User: The target is elongation factor P from Acidithiobacillus ferrooxidans: MKISAFDIRPGNILEYEKGLWRVLKTDFVKPGKGGAFVQVEMKNIETGTKSNTRFRSGEAMEKAVVEPRTMQYLYADATGYVFMDNENFEQLILSEDLLEGQTGYLLPNTEIQVNLHNERPIGVELPPVVILEVREAEPSIKGQTATGSYKSAQMETGITVMVPQFVNAGEKIRVNTVDGSYIDRA

The starting nanobody is: ELQLVESGGGLVQAGGSLTVSCAASGRTLSSFSMGWSRQAPGKERELVAGISTRGITTYADSVKGRFTISRDNAKNTLYLQMNSLKPEDTAMYYCAAGVAERGPGWFRVRYAYWGQGTQVTVSG

Predicted complex (target, then binder):
């Protein structure tokens, strides 16, 4: 799909110089002289190579069409993170690198959106909020000032979330999947 | 062309054991990721066990610890040993062969070959 370089946004997938690139950052620059351009930081999905490239703001760019596919996350093992399509039983195994820090929000037997380009996986889309059970939490600190009101807690998936002092092991909490922050009790 | 024929299904009492087999012909079984799926009346087909070309096994949570998938490449045969059977294990059991497709940071198994199934009935 053709788009203007001005319309490039973080999360877009670009077909550029025989590769697929995930846009990480954009910065629109209008210098005092010369035409405007867009500075694009992007990562090659296949190689992991980062690039910082500028485009004229009106330059035509090829945006990859992303087809979402709902799959069930099953488990992880030595081969990777295993997903299954419940309609045809196809299994899809994704590496940790392809999941790029999203693994701490994957719960077994839950539905996850897998993003495809030409039927090939390029990543997953997490819901904005996930409910996680607290495995361990630091003891509550008595008498500490308001600035120490948060404590560390380890979630069932292994990640650490900073939580209020009243949160204890065994409780379920809502966590923001974008920044990993505590939202509230579930 | 790969052909798969299941056998060994039957009636068994709850708590009992049964082995189902899948004979492959036309091509060697070792070239494929293999799996067992089951379908109970009124339910969707579910994968219960898989074995990769390298012998790595996977199991659905509902059967883990009770079922064992294995294969004998010399006999070109896939097996499913089912122990501690429950009435909810009652289903038609299908053998499947998958083709692996690989890419950067991913691979998948597409089940392209299926047998006709063998019925397992657990009375309880």
């Amino acid at each position: 799909m053709k788009i203007s370089a001005f319309d490039i946004r973080p999360g877009n997938i670009l077909e550029y110089e025989k590769g697929l690139w995930r846009v990480l950052k954009t910065d629109f620059v209008k210098p005092g002289k010369g035409g405007a351009f867009v500075q694009v930081e992007m990562k090659n999905i296949e190689t992991g190579t980062k690039s910082n490239t500028r485009f004229r703001s009106g330059e035509a760019m090829e945006k990859a069409v992303v087809e979402p596919r709902t799959m069930q996350y099953l488990y992880a093992d030595a081969t990777g993170y295993v997903f299954m399509d419940n309609e045809n039983f196809e299994q899809l195994i994704l590496s940790e690198d392809l999941l790029e820090g999203q693994t701490g929000y994957l719960l077994p037997n839950t539905e996850i959106q897998v993003n495809l380009h030409n039927e090939r996986p390029i990543g997953v889309e997490l819901p904005p909020v996930v409910i996680l059970e607290v495995r361990e939490a630091e003891p509550s600190i008595k008498g500490q000032t308001a600035t120490g009101s948060y404590k560390s807690a380890q979630m069932e998936t292994g990640i650490t979330v900073m939580v209020p002092q009243f949160v204890n092991a065994g409780e379920k909490i809502r966590v923001n999947t974008v920044d990993g922050s505590y939202i509230d009790r579930a | 062309e790969l052909q798969l024929v299941e056998s060994g299904g039957g009636l068994v009492q709850a708590g009992g054991s049964l082995t189902v087999s899948c004979a492959a012909s036309g091509r060697t079984l070792s070239s494929f990721s293999m799996g067992w799926s089951r379908q109970a009346p009124g339910k969707e087909r579910e994968l219960v066990a898989g074995i990769s070309t390298r012998g790595i096994t996977t199991y659905a949570d509902s059967v883990k610890g009770r079922f064992t998938i294995s294969r004998d490449n010399a006999k070109n045969t896939l097996y499913l040993q089912m122990n501690s059977l429950k009435p909810e294990d009652t289903a038609m059991y299908y053998c499947a062969a998958g083709v692996a497709e690989r890419g950067p940071g991913w691979f998948r198994v597409r089940y392209a070959y299926w047998g006709q199934g063998t019925q397992v009935t657990v009375s309880g």

Where does it sit?

Advisor: Mainly on the target's strands, with binder CDR3 pairing backbone to backbone with target Q91, I93 and S95. Numbering is sequential along each chain, not an antibody scheme. The structures are computed rather than measured, so every binding effect is a prediction too.

User: Does T58->W in CDR2 help or hurt?

Advisor: It is predicted to help, and becomes the best design so far. Threonine has no stable contact, whereas tryptophan lies against target L74, Y75, M84 and N109 and hydrogen-bonds to N109. Its broad ring probably suits this largely hydrophobic patch.

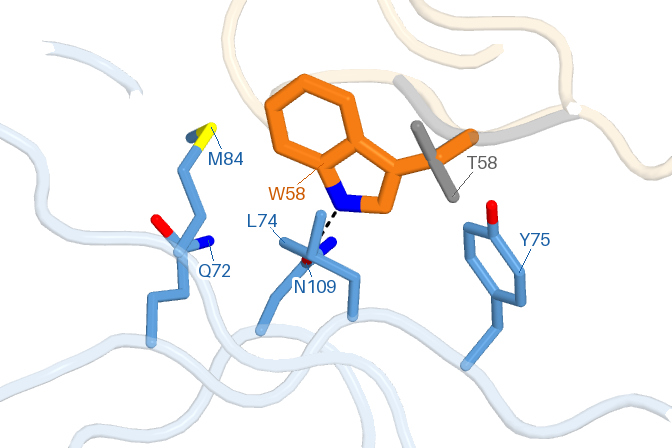
T58->W, old side chain gray and new orange, with target L74, Y75, M84 and N109 in blue. Each close-up shows one of several predicted models, with close polar atoms joined by dashes; some don't hold up in repeat predictions, and the text doesn't count them.

User: Were that design to carry W58->Q, how would it fare?

Advisor: Likely worse. The pose shifts, and glutamine touches target L74, M84 and F89 and hydrogen-bonds to Q72, but loses Y75 and N109. A slim polar chain apparently cannot replace the ring.

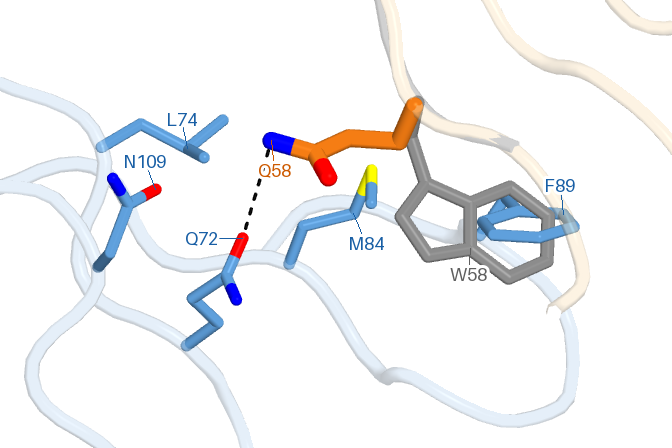
W58->Q with target Q72, L74, M84, F89 and N109.

User: Would V109->H in CDR3 compromise the binder's hold?

Advisor: Yes, severely, by prediction. Valine's backbone hydrogen-bonds to target Q91. With histidine the binder has no reliable placement, so contacts cannot explain the result.

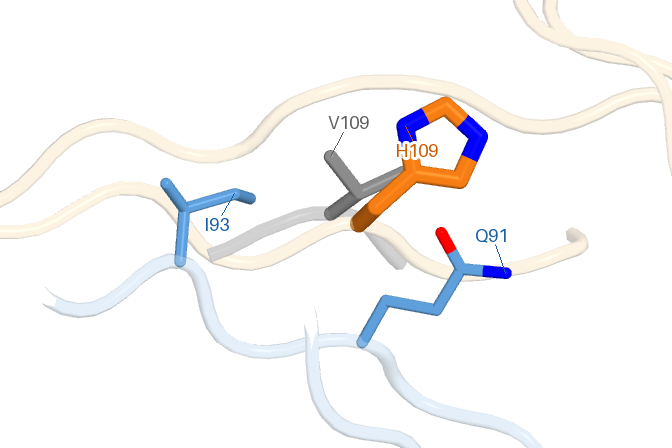
V109->H with target Q91 and I93.

User: Does the W58->V design lose or gain affinity?

Advisor: It loses predicted affinity. Valine touches target M84 and F89 but misses L74, Y75 and N109, suggesting that hydrophobicity without reach is insufficient.

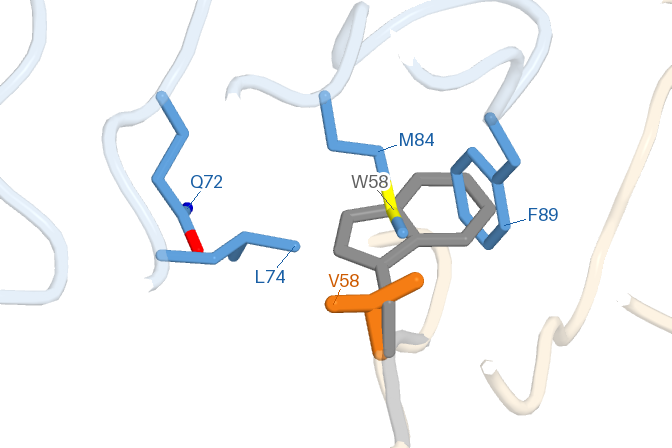
W58->V with target L74, M84 and F89.

User: Assess whether R108->M in CDR3 is likely to gain or lose affinity.

Advisor: Likely to lose it. Methionine keeps arginine's contact with target L92 but gives up the salt bridge to E90 and the hydrogen bond to E119's backbone. The charged tip probably matters beside these acidic residues.

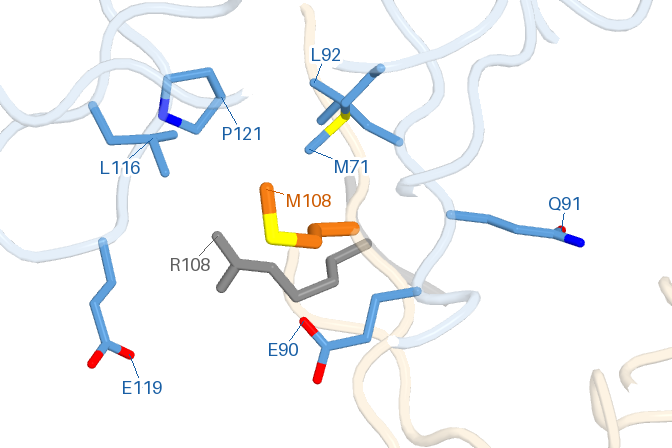
R108->M with target E90, L92 and E119.

User: Suppose R54->E were present in CDR2. Would this be a poorer binder?

Advisor: No, it is predicted to be about as good, so R54 stays. Arginine only grazes target D77, A78 and T79. Glutamate rests on A78 and hydrogen-bonds to its backbone, but repulsion from D77 may cancel that gain.

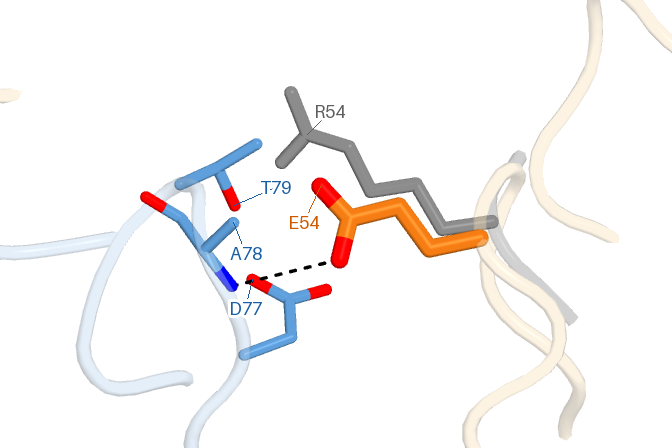
R54->E with target D77, A78 and T79.

User: Does F107->I in CDR3 help or hurt?

Advisor: It helps greatly in the prediction, and joins W58 in the best design so far. Both residues touch target I93 and pair with its backbone, while only phenylalanine reaches T79. The contacts don't explain the gain, though a beta-branched side chain may favor the extended shape that strand pairing needs.

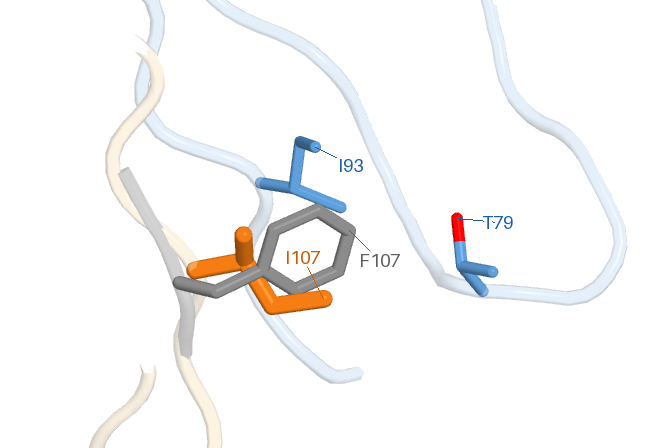
F107->I with target T79 and I93.

User: With both S33->Y in CDR1 and W106->Y in CDR3, how would that design fare?

Advisor: Likely better, and both are carried forward. Binder Y33 reaches target I93, where serine has no lasting contact, while binder Y106 lies against target R120 and P121 as tryptophan does. The added packing may help, but neither replacement can be credited alone.

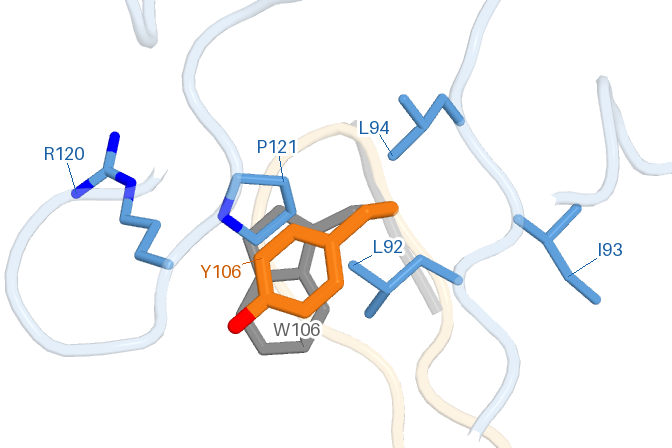
W106->Y with target L92, R120 and P121.

User: Would G105->N in CDR3 compromise the hold?

Advisor: Unlikely; the predicted hold is about the same, so glycine stays. Asparagine keeps the backbone hydrogen bonds to target S95 and adds a bond to the backbone of target I45, with no evident benefit.

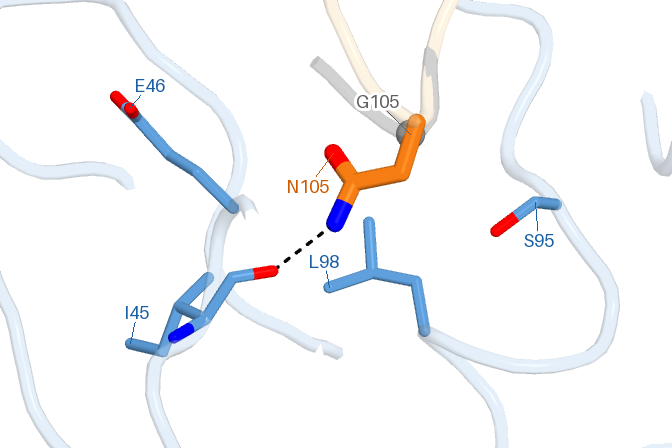
G105->N with target I45, E46 and S95.

User: Tell me whether I107->V loses or gains affinity.

Advisor: Neither, as modelled, and isoleucine stays. Valine preserves both the packing and the backbone pairing with target I93, consistent with a preference for beta-branching here.

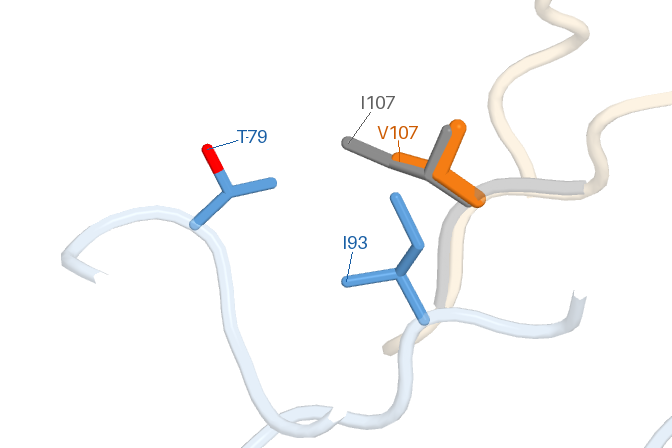
I107->V with target T79 and I93.

User: Is W58->I likely to gain or lose affinity?

Advisor: It is expected to lose a great deal. Isoleucine keeps target L74 and M84 but not Y75 or N109, and binder Y33, S52 and R54 lose contacts too. Again, a smaller side chain seems unable to span the patch.

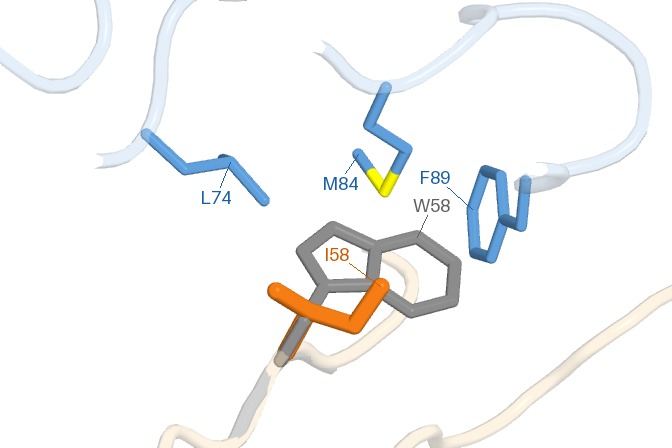
W58->I with target L74, M84 and F89.

User: Suppose V109->Y were present. Would the binder be poorer?

Advisor: Yes, far poorer in the prediction. Tyrosine keeps the backbone bond to target Q91 and reaches I93, but binder Y33 moves from I93 to Q91, and binder S52 and R54 lose their packing. The bulky ring may crowd its neighbors.

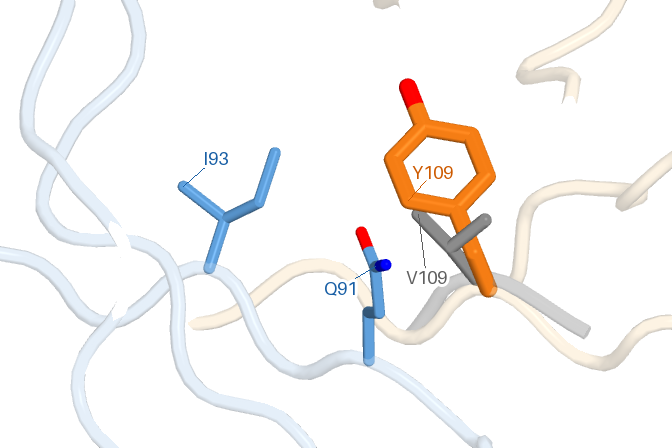
V109->Y with target Q91 and I93.

User: Do S52->L in CDR2 and V109->L together help or hurt?

Advisor: They are predicted to hurt badly. Binder L52 touches target Y75 as serine does, and binder L109 adds packing to its backbone bond with target Q91. However, binder Y33 leaves target I93, and binder W58 loses its hydrogen bond to target N109. Crowding is plausible, but either replacement could be responsible.

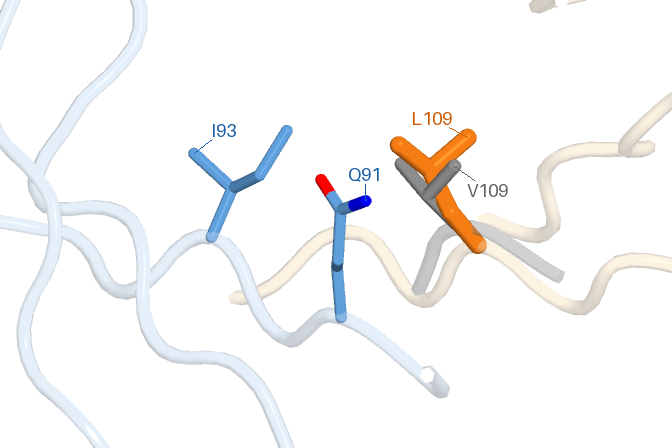
V109->L with target Q91 and I93.

User: Were the binder to carry Y106->P, how would it compare with the best design so far?

Advisor: Likely far worse. Tyrosine rests against target R120 and P121, while the proline design cannot be placed with confidence. Proline removes the aromatic ring and restricts the backbone, which might distort CDR3.

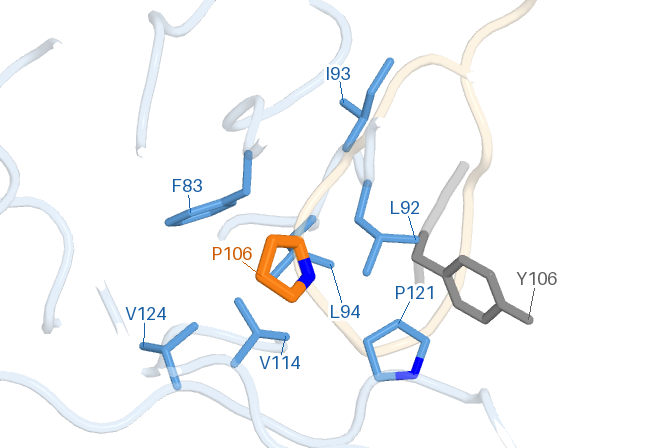
Y106->P with target L92, I93, L94 and P121.

User: Would R108->L with V109->Q compromise the hold?

Advisor: Yes, the predicted hold is much weaker. The original pair bonds to target E90, E119 and Q91, but this design yields no trustworthy pose to compare. Lost charge and added bulk are both possible causes and cannot be separated here.

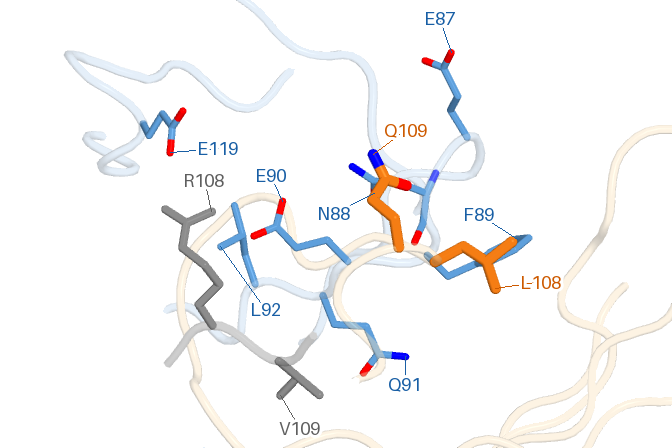
R108->L and V109->Q with target E90, Q91, L92 and E119.

User: Does Y33->L lose or gain affinity?

Advisor: It loses computed affinity. Leucine touches target Q91 instead of I93, while binder R54 and Y111 lose their packing against target A78 and Q91, respectively. Tyrosine's longer reach probably suits this position.

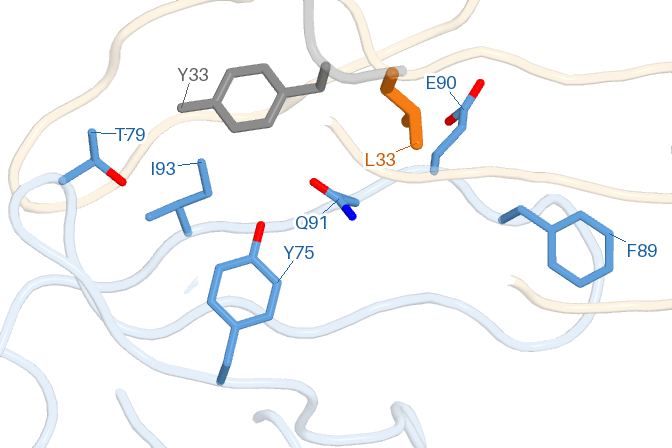
Y33->L with target Y75, Q91 and I93.

User: Which design is best overall?

Advisor: The one carrying S33->Y, T58->W, W106->Y and F107->I, predicted to bind far better than the start: ELQLVESGGGLVQAGGSLTVSCAASGRTLSSFYMGWSRQAPGKERELVAGISTRGITWYADSVKGRFTISRDNAKNTLYLQMNSLKPEDTAMYYCAAGVAERGPGYIRVRYAYWGQGTQVTVSG

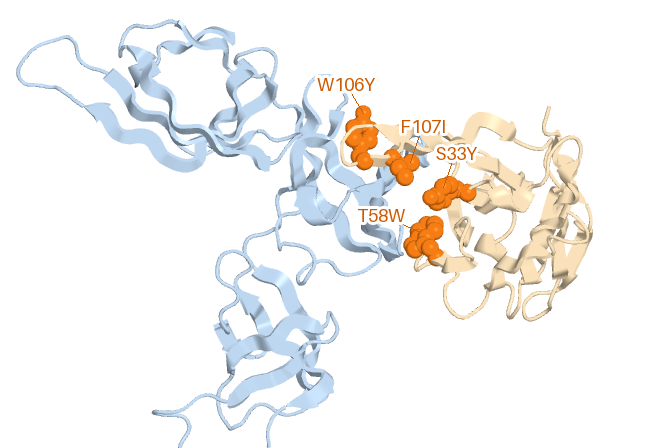
The whole complex, target pale blue and binder pale orange, with side chains that differ from the start as orange spheres.

User: What does this target want from a binder?

Advisor: The predictions favor a CDR3 whose positions 105, 107 and 109 pair with the backbone of target S95, I93 and Q91. Along that binder stretch, they favor glycine or asparagine at 105, an aromatic ring at 106, isoleucine or valine at 107, and compact valine at 109, with arginine at 108 to engage target E90 and E119. Outside CDR3, they favor tryptophan at 58, spanning target L74, Y75, M84 and N109, and tyrosine at 33, reaching target I93.

They disfavor smaller residues at binder position 58, proline at 106, phenylalanine at 107, loss of charge at 108 and larger side chains at 109. An extra hydrogen bond, as at 54 or 105, need not improve predicted binding.